User: The target is a DUF2507 domain-containing protein from Lactobacillus.

Target sequence: MKDNQEHLYFLNSLYRDCILPQILGTDDQDILYWAGKHVSRQYDLSDIDELPEFFDMAEFGTLKILKQKKHSALFELSGQTVSDRLDSGSEEFSLESGIIAECIERQTQTPTEASATINPKNHTVQITAQSD

Starting minibinder sequence: SSFKFSEKIEERIEDLTEFFFNHFTPKELAKILLEDLGLTILEILQFLAKAFEEYAKEYNPKEIIEEFRKYFKEVLEEVKKIIEREEEEEQ

Advisor: All structures and outcomes here come from computational prediction, and none has been confirmed by experiment.

User: What does E43D+F52Y+R69F do to the starting binder?

Advisor: It ranks far lower, and no reliable binding arrangement emerges. In the starting design, which remains the reference, F52 in helix 3 rests on the target's I19 and I23, while R69 in helix 4 hydrogen bonds to the backbone of that same I23. Phenylalanine cannot make this bond from its side chain, and tyrosine brings a hydroxyl to a nonpolar patch. Binder E43 only grazes target H7.

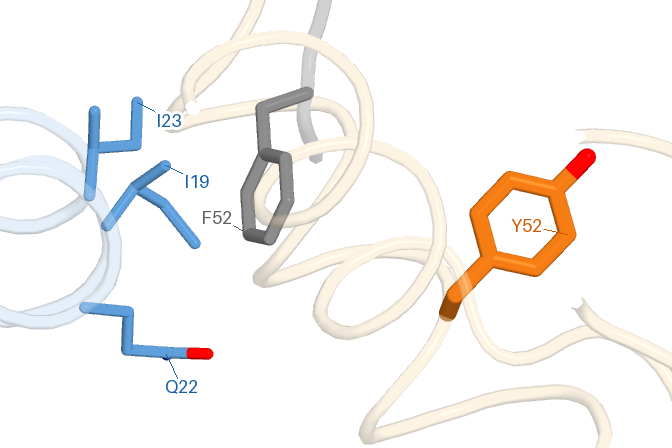
F52Y, overlaid on the reference pose, is shown near target I19, Q22 and I23, with the old side chain gray, the new one orange and target residues blue. These views use one predicted model apiece and draw its polar contacts as dashes; the text counts only contacts that most of the models share.

User: How does L42M+L48F+K80E fare?

Advisor: Predicted affinity is lower. In helix 3, M42 keeps the leucine's contacts with target V39 and L95 and adds L11, while position 48 still only brushes target I23. E80 in helix 4 stays against target W34, but the binder's I83 loses its contact with that ring and E84 its hydrogen bond to it. A looser hold on W34 may be the cost.

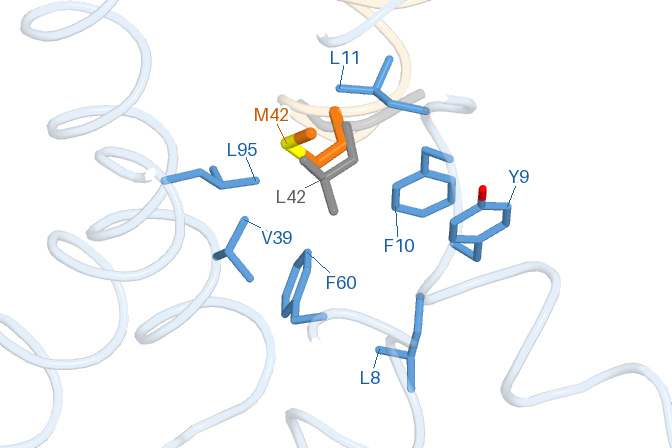
L42M is shown with target L11, V39, L95 and their neighbors.

User: What about E53I+L76I+K80E?

Advisor: This is predicted to destabilize the complex greatly. I53 in helix 3 touches target Y15 and I19 as the glutamate did, and E80 still meets target W34. In helix 4, I76 keeps target I31 but loses L24, perhaps because isoleucine branches closer to the backbone. K80E has now appeared in two lower-ranking variants, though never alone.

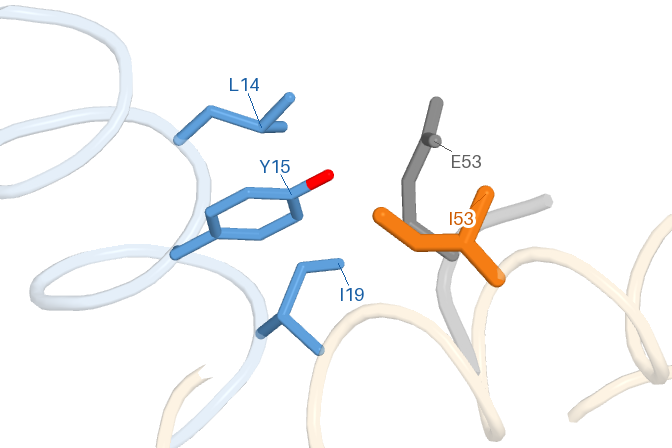
E53I is shown beside target L14, Y15 and I19.

User: And T40Y+L42F+L76A?

Advisor: The variant ranks far lower, with its placement on the target uncertain. In the reference, the binder's loop residue T40 touches target Q42, and binder L42 fits against target V39 and L95. Two aromatic rings may crowd this area, while alanine at 76 is probably too short to reach target L24 and I31.

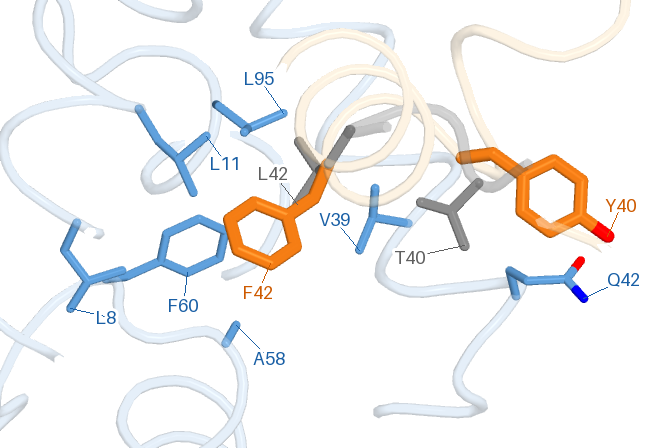
L42F and T40Y are shown with target residues including V39, Q42 and L95.

User: What happens with L42V+E84L+E87Q?

Advisor: Predicted affinity is much lower. The shorter V42 loses target L95 and hardly reaches V39. Near the end of helix 4, L84 gives up the glutamate's hydrogen bond and contact with target W34. Q87 still touches target R41, but the salt bridge and the hydrogen bond to target H38 are gone. Any of these losses could matter.

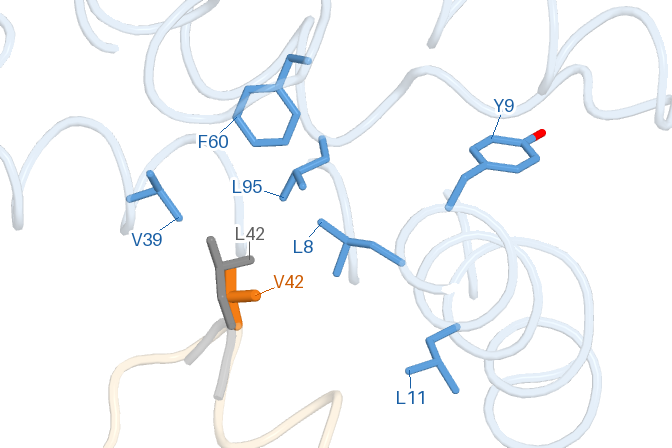
L42V is shown among target L11, V39, L95 and nearby residues.

User: How about Q46F+R69M+K73L?

Advisor: It is predicted to destabilize the complex severely, and the model cannot place the binder with confidence. The reference's R69 and K73 hydrogen bond to the backbone of target I23 and L24, respectively, and K73 also pairs with target D27. Methionine and leucine can supply none of these polar links. In helix 3, a bulky ring also replaces Q46, which lay against target Y15.

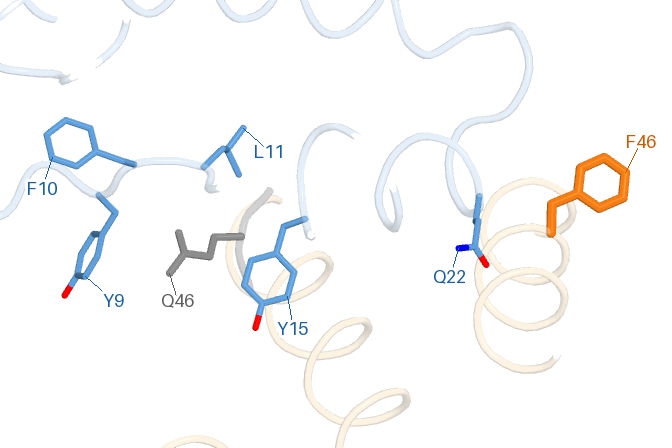
Q46F is overlaid on the reference pose near target Y9, F10, L11, Y15 and Q22.

User: What comes of L42I+L45V+K50F?

Advisor: It ranks far below the reference and has no dependable bound structure. The binder's L42 and L45 in helix 3 normally cover target V39, L95, L11 and L20. Isoleucine and valine are also hydrophobic, but their branching changes the shape and suits a helix less well. The effect of replacing K50, next to target Y15, cannot be separated out.

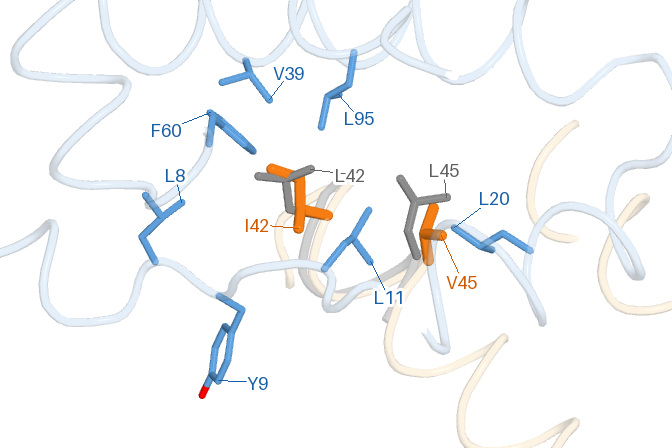
L42I and L45V are overlaid on the reference pose with target residues including L11, L20, V39 and L95.

User: What is predicted for F52N+L76F+K80Q?

Advisor: Affinity is predicted to be much lower. The small, polar N52 keeps target I23 but loses I19. F76 trades target L24 for W34 while retaining I31, and Q80 stays on W34. The binder also shifts, its I41 leaving target H38 for Q42. Less bulk on helix 3 and more on helix 4 may change how the pair sits.

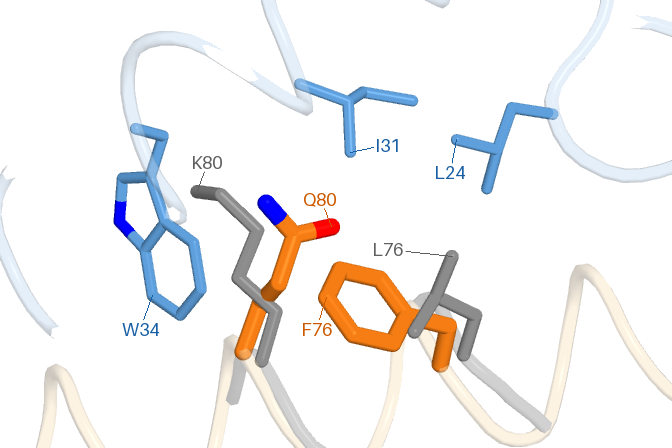
L76F and K80Q are shown with target L24, I31 and W34.

User: And L42V+L45M+A49P?

Advisor: A large destabilization of the complex is predicted, with no clear docking position. Binder A49 lies within helix 3, close against target Y15, I19 and L20. Proline lacks the backbone NH a helix needs and could kink this stretch, just as both neighboring hydrophobic contacts, at 42 and 45, are being reshaped.

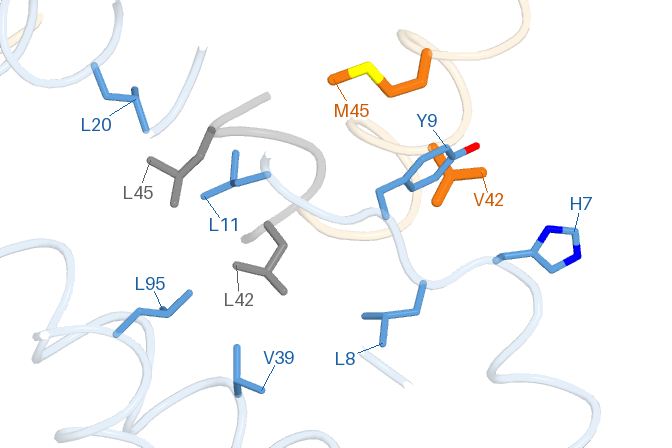
L45M and L42V are overlaid on the reference pose with target residues including L11, L20, V39 and L95.

User: What does F68L+K80R do?

Advisor: It ranks higher and becomes the reference, so both substitutions carry forward. Position 68 in helix 4 makes no consistent contact with the target before or after, and R80 touches target W34 as the lysine did. The contacts therefore do not explain the gain. Arginine's flat, charged end may suit the tryptophan ring, or L68 may alter the binder's own packing.

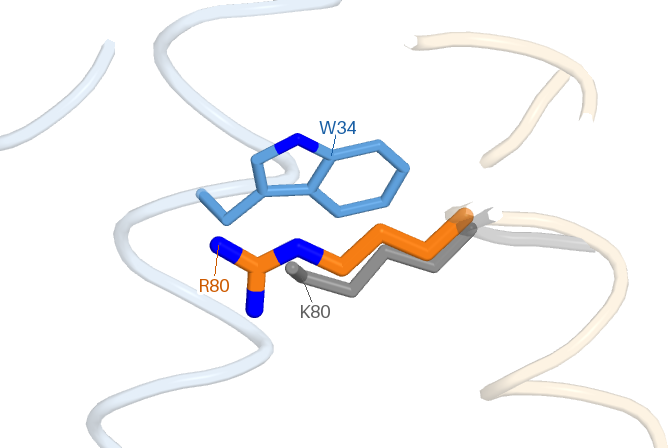
K80R is shown next to target W34.

User: How does K73V+L76R+E87N compare?

Advisor: Predicted affinity falls far below that of the new reference, and the bound arrangement is unresolved. Valine cannot reproduce K73's bonds to target D27 and the L24 backbone. Arginine puts a charge where binder L76 met the nonpolar target L24. N87 is shorter and neutral, so it cannot form the salt bridge with target R41.

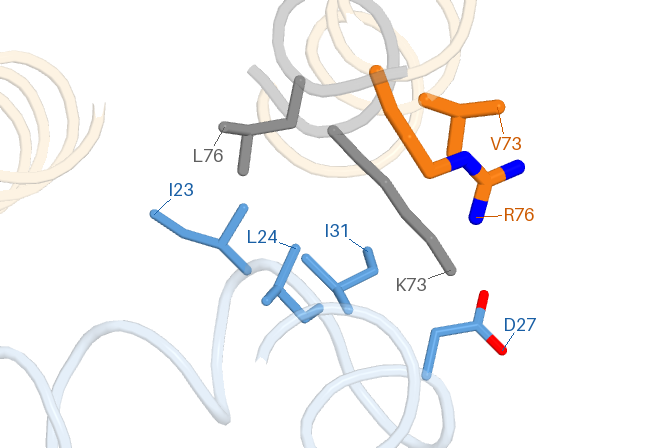
K73V and L76R are overlaid on the reference pose beside target I23, L24, D27 and I31.

User: What about E43F+E53V+L76F?

Advisor: This ranks much lower, and no trustworthy complex is modelled. In the reference, binder E43 touches target Y9, E53 touches target I19, and L76 touches target L24. All become or stay hydrophobic, so hydrophobicity alone seems insufficient. Every replacement of L76 so far has been part of a large drop, hinting that its shape matters.

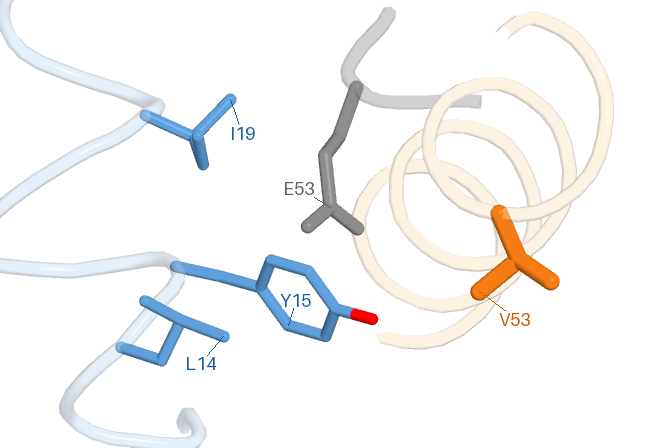
E53V is overlaid on the reference pose near target L14, Y15 and I19.

User: What happens with L42I+E53K+E84D?

Advisor: It is predicted to destabilize the complex. I42 keeps target V39 but exchanges L95 for F10. K53 adds target L14 to its I19 contact, and the shorter D84 preserves the hydrogen bond to target W34. Elsewhere, binder K73 no longer lies against target L24. The new contacts apparently do not make up for the lost ones.

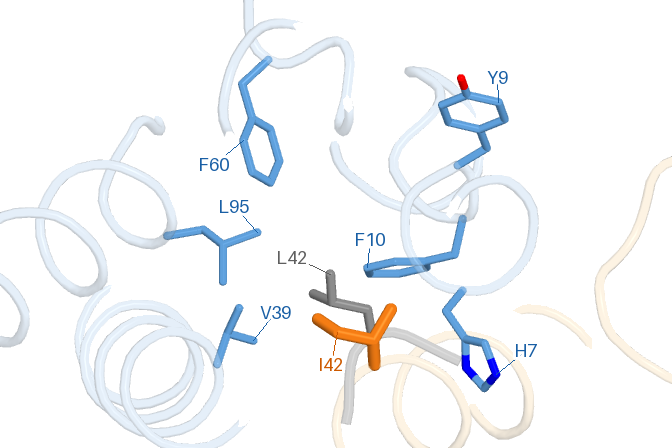
L42I is shown with target F10, V39, L95 and surrounding residues.

User: And K73R+R80K?

Advisor: The pair ranks lower. R73 retains the salt bridge to target D27 and the hydrogen bond to the L24 backbone, but loses the nonpolar contact with L24. K80 still touches target W34. Along helix 3, contacts with target A35, Y9 and L11 disappear. The result fits a preference for arginine at 80, lysine at 73, or both.

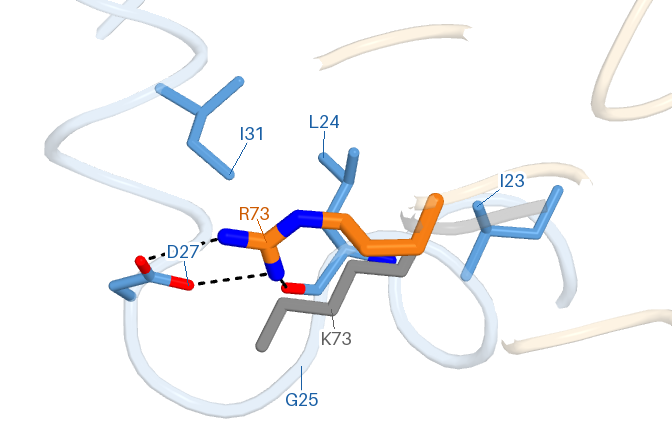
K73R is shown beside target I23, L24, G25, D27 and I31.

User: How does F3M+L42V+F72Y do?

Advisor: Its predicted affinity is far lower. Position 3, in the binder's opening loop, has no lasting target contact either way, and Y72 in helix 4 touches target I23 as the phenylalanine did. V42 loses target L95 and only skims L8, L11 and V39, while the binder's L45 loses target L11. Valine again looks too short here, although it is never tested alone.

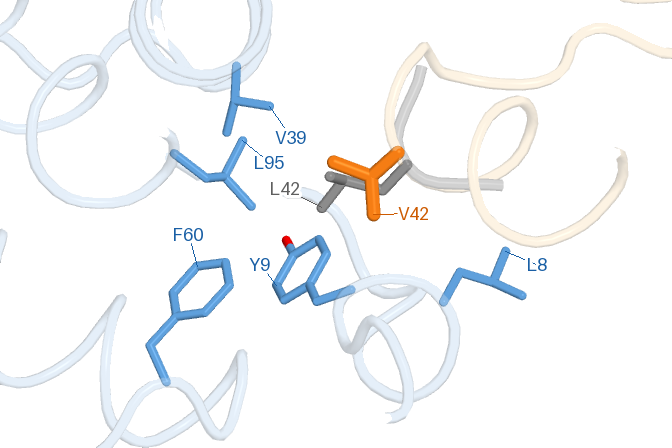
L42V is shown with target L8, Y9, V39, F60 and L95.

User: What is the outcome of K50M+E53Y+E77F?

Advisor: It is predicted to stabilize the complex, and all three substitutions pass into the new reference. M50 keeps the contact with target Y15, now without a charge. Y53 spreads across target L14, Y15 and I19, where the glutamate reached only I19. F77 in helix 4 meets target D27 and I31, whereas E77 had no stable contact and, in the starting design, sat near the like-charged D27. Broader nonpolar coverage is a plausible cause, though no single substitution can be credited.

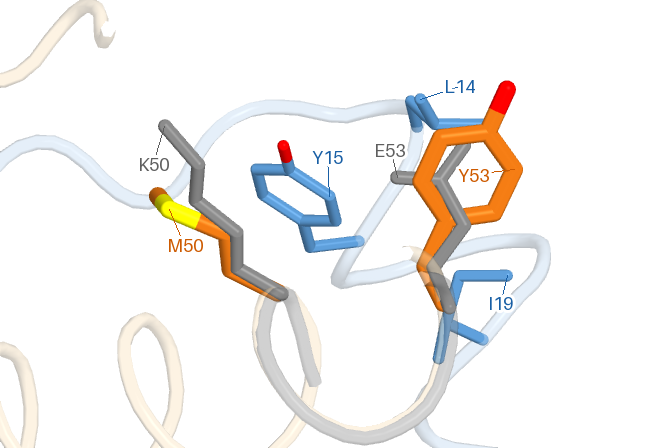
E53Y and K50M are shown with target L14, Y15 and I19.

User: What about M50F+R80F+E87G?

Advisor: It ranks far lower. F50 stays on target Y15. F80 touches target W34, A35 and H38, but forfeits the salt bridge that R80 makes with target D30 in the current reference. G87 loses the bonds to target H38 and R41 and may weaken the helix. The binder's I41 also loses target W34 and A35, suggesting that the new ring displaces it, and L42 loses target L95.

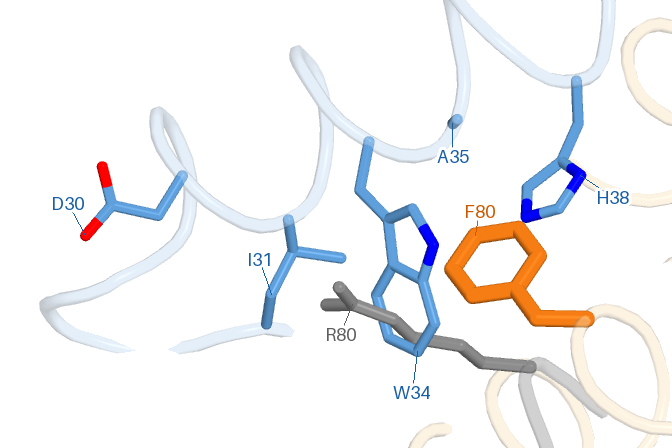
R80F is shown with target D30, I31, W34, A35 and H38.

User: And A49S+E84L+E87Q?

Advisor: Predicted affinity is about unchanged, and the reference stays. S49 keeps target Y15 and I19 but loses L20, and binder Q46 loses a hydrogen bond to the backbone of target N12. L84 and Q87 give up the polar bonds to target W34, H38 and R41, so those appear dispensable in this design. The same two substitutions accompanied L42V in a large drop, which casts further suspicion on that valine, although the reference differed then.

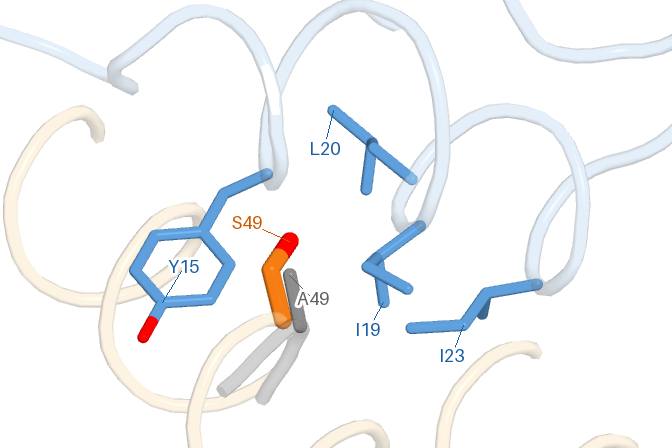
A49S is shown beside target Y15, I19, L20 and I23.

User: What does Q46V+F72D+I83M do?

Advisor: It is predicted to destabilize the complex strongly, leaving the binder's position in doubt. Valine cannot make Q46's hydrogen bond to the target N12 backbone and may cover less of L11 and Y15. Aspartate places a charge where F72 met the hydrophobic target I23, and may disturb the binder's own packing. Methionine replaces I83, which rested against target W34 and H38.

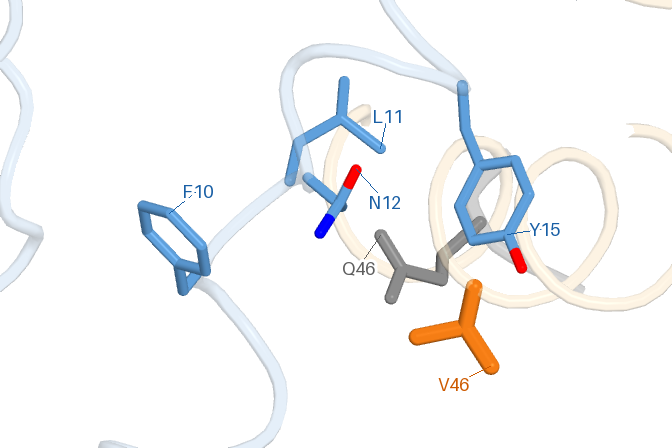
Q46V is overlaid on the reference pose near target F10, L11, N12 and Y15.

User: Which design is best overall?

Advisor: The one carrying K50M+E53Y+F68L+E77F+K80R. It ranks far higher than the starting design, and its interface is predicted with confidence.

Final sequence: SSFKFSEKIEERIEDLTEFFFNHFTPKELAKILLEDLGLTILEILQFLAMAFYEYAKEYNPKEIIEELRKYFKEVLFEVRKIIEREEEEEQ

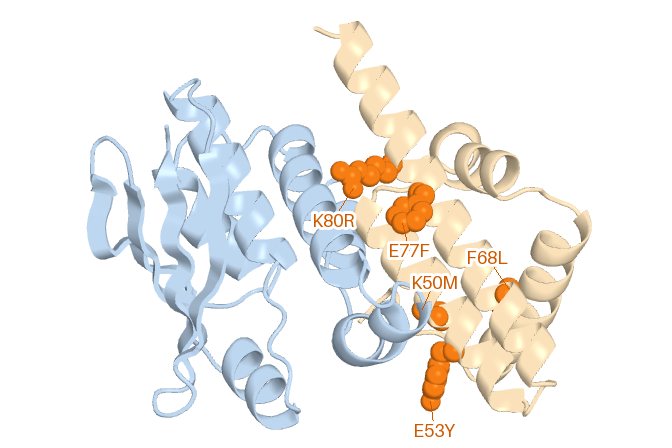
The whole final complex is shown with the target pale blue, the binder pale orange and the side chains that differ from the start as orange spheres.

User: What does this target want from a binder?

Advisor: The predictions favor a closely fitted hydrophobic surface on helices 3 and 4, edged by basic side chains. Substitutions always came in groups, so each preference is an inference.

On helix 3, they favor the binder's I41 against target W34, A35 and H38, leucine at 42 reaching target V39 and L95, and leucine at 45 against target L11 and L20. Binder Q46, a small residue at 49, M50 and the aromatic F52 and Y53 then cover the target's stretch from L11 to I23.

On helix 4, they favor R69 and K73 for hydrogen bonds to the target backbone at I23 and L24, with K73 and R80 pairing with target D27 and D30. Hydrophobic F72, L76, F77 and I83 cover target I23, L24, I31 and W34, respectively. The polar bonds from binder positions 84 and 87 seem more negotiable.

The predictions disfavor replacing the leucine at 42, especially with valine, or the one at 76. They also argue against removing the basic side chains at 69, 73 and 80, putting proline into helix 3, and placing polar or charged groups at 52 and 72, which face target I23.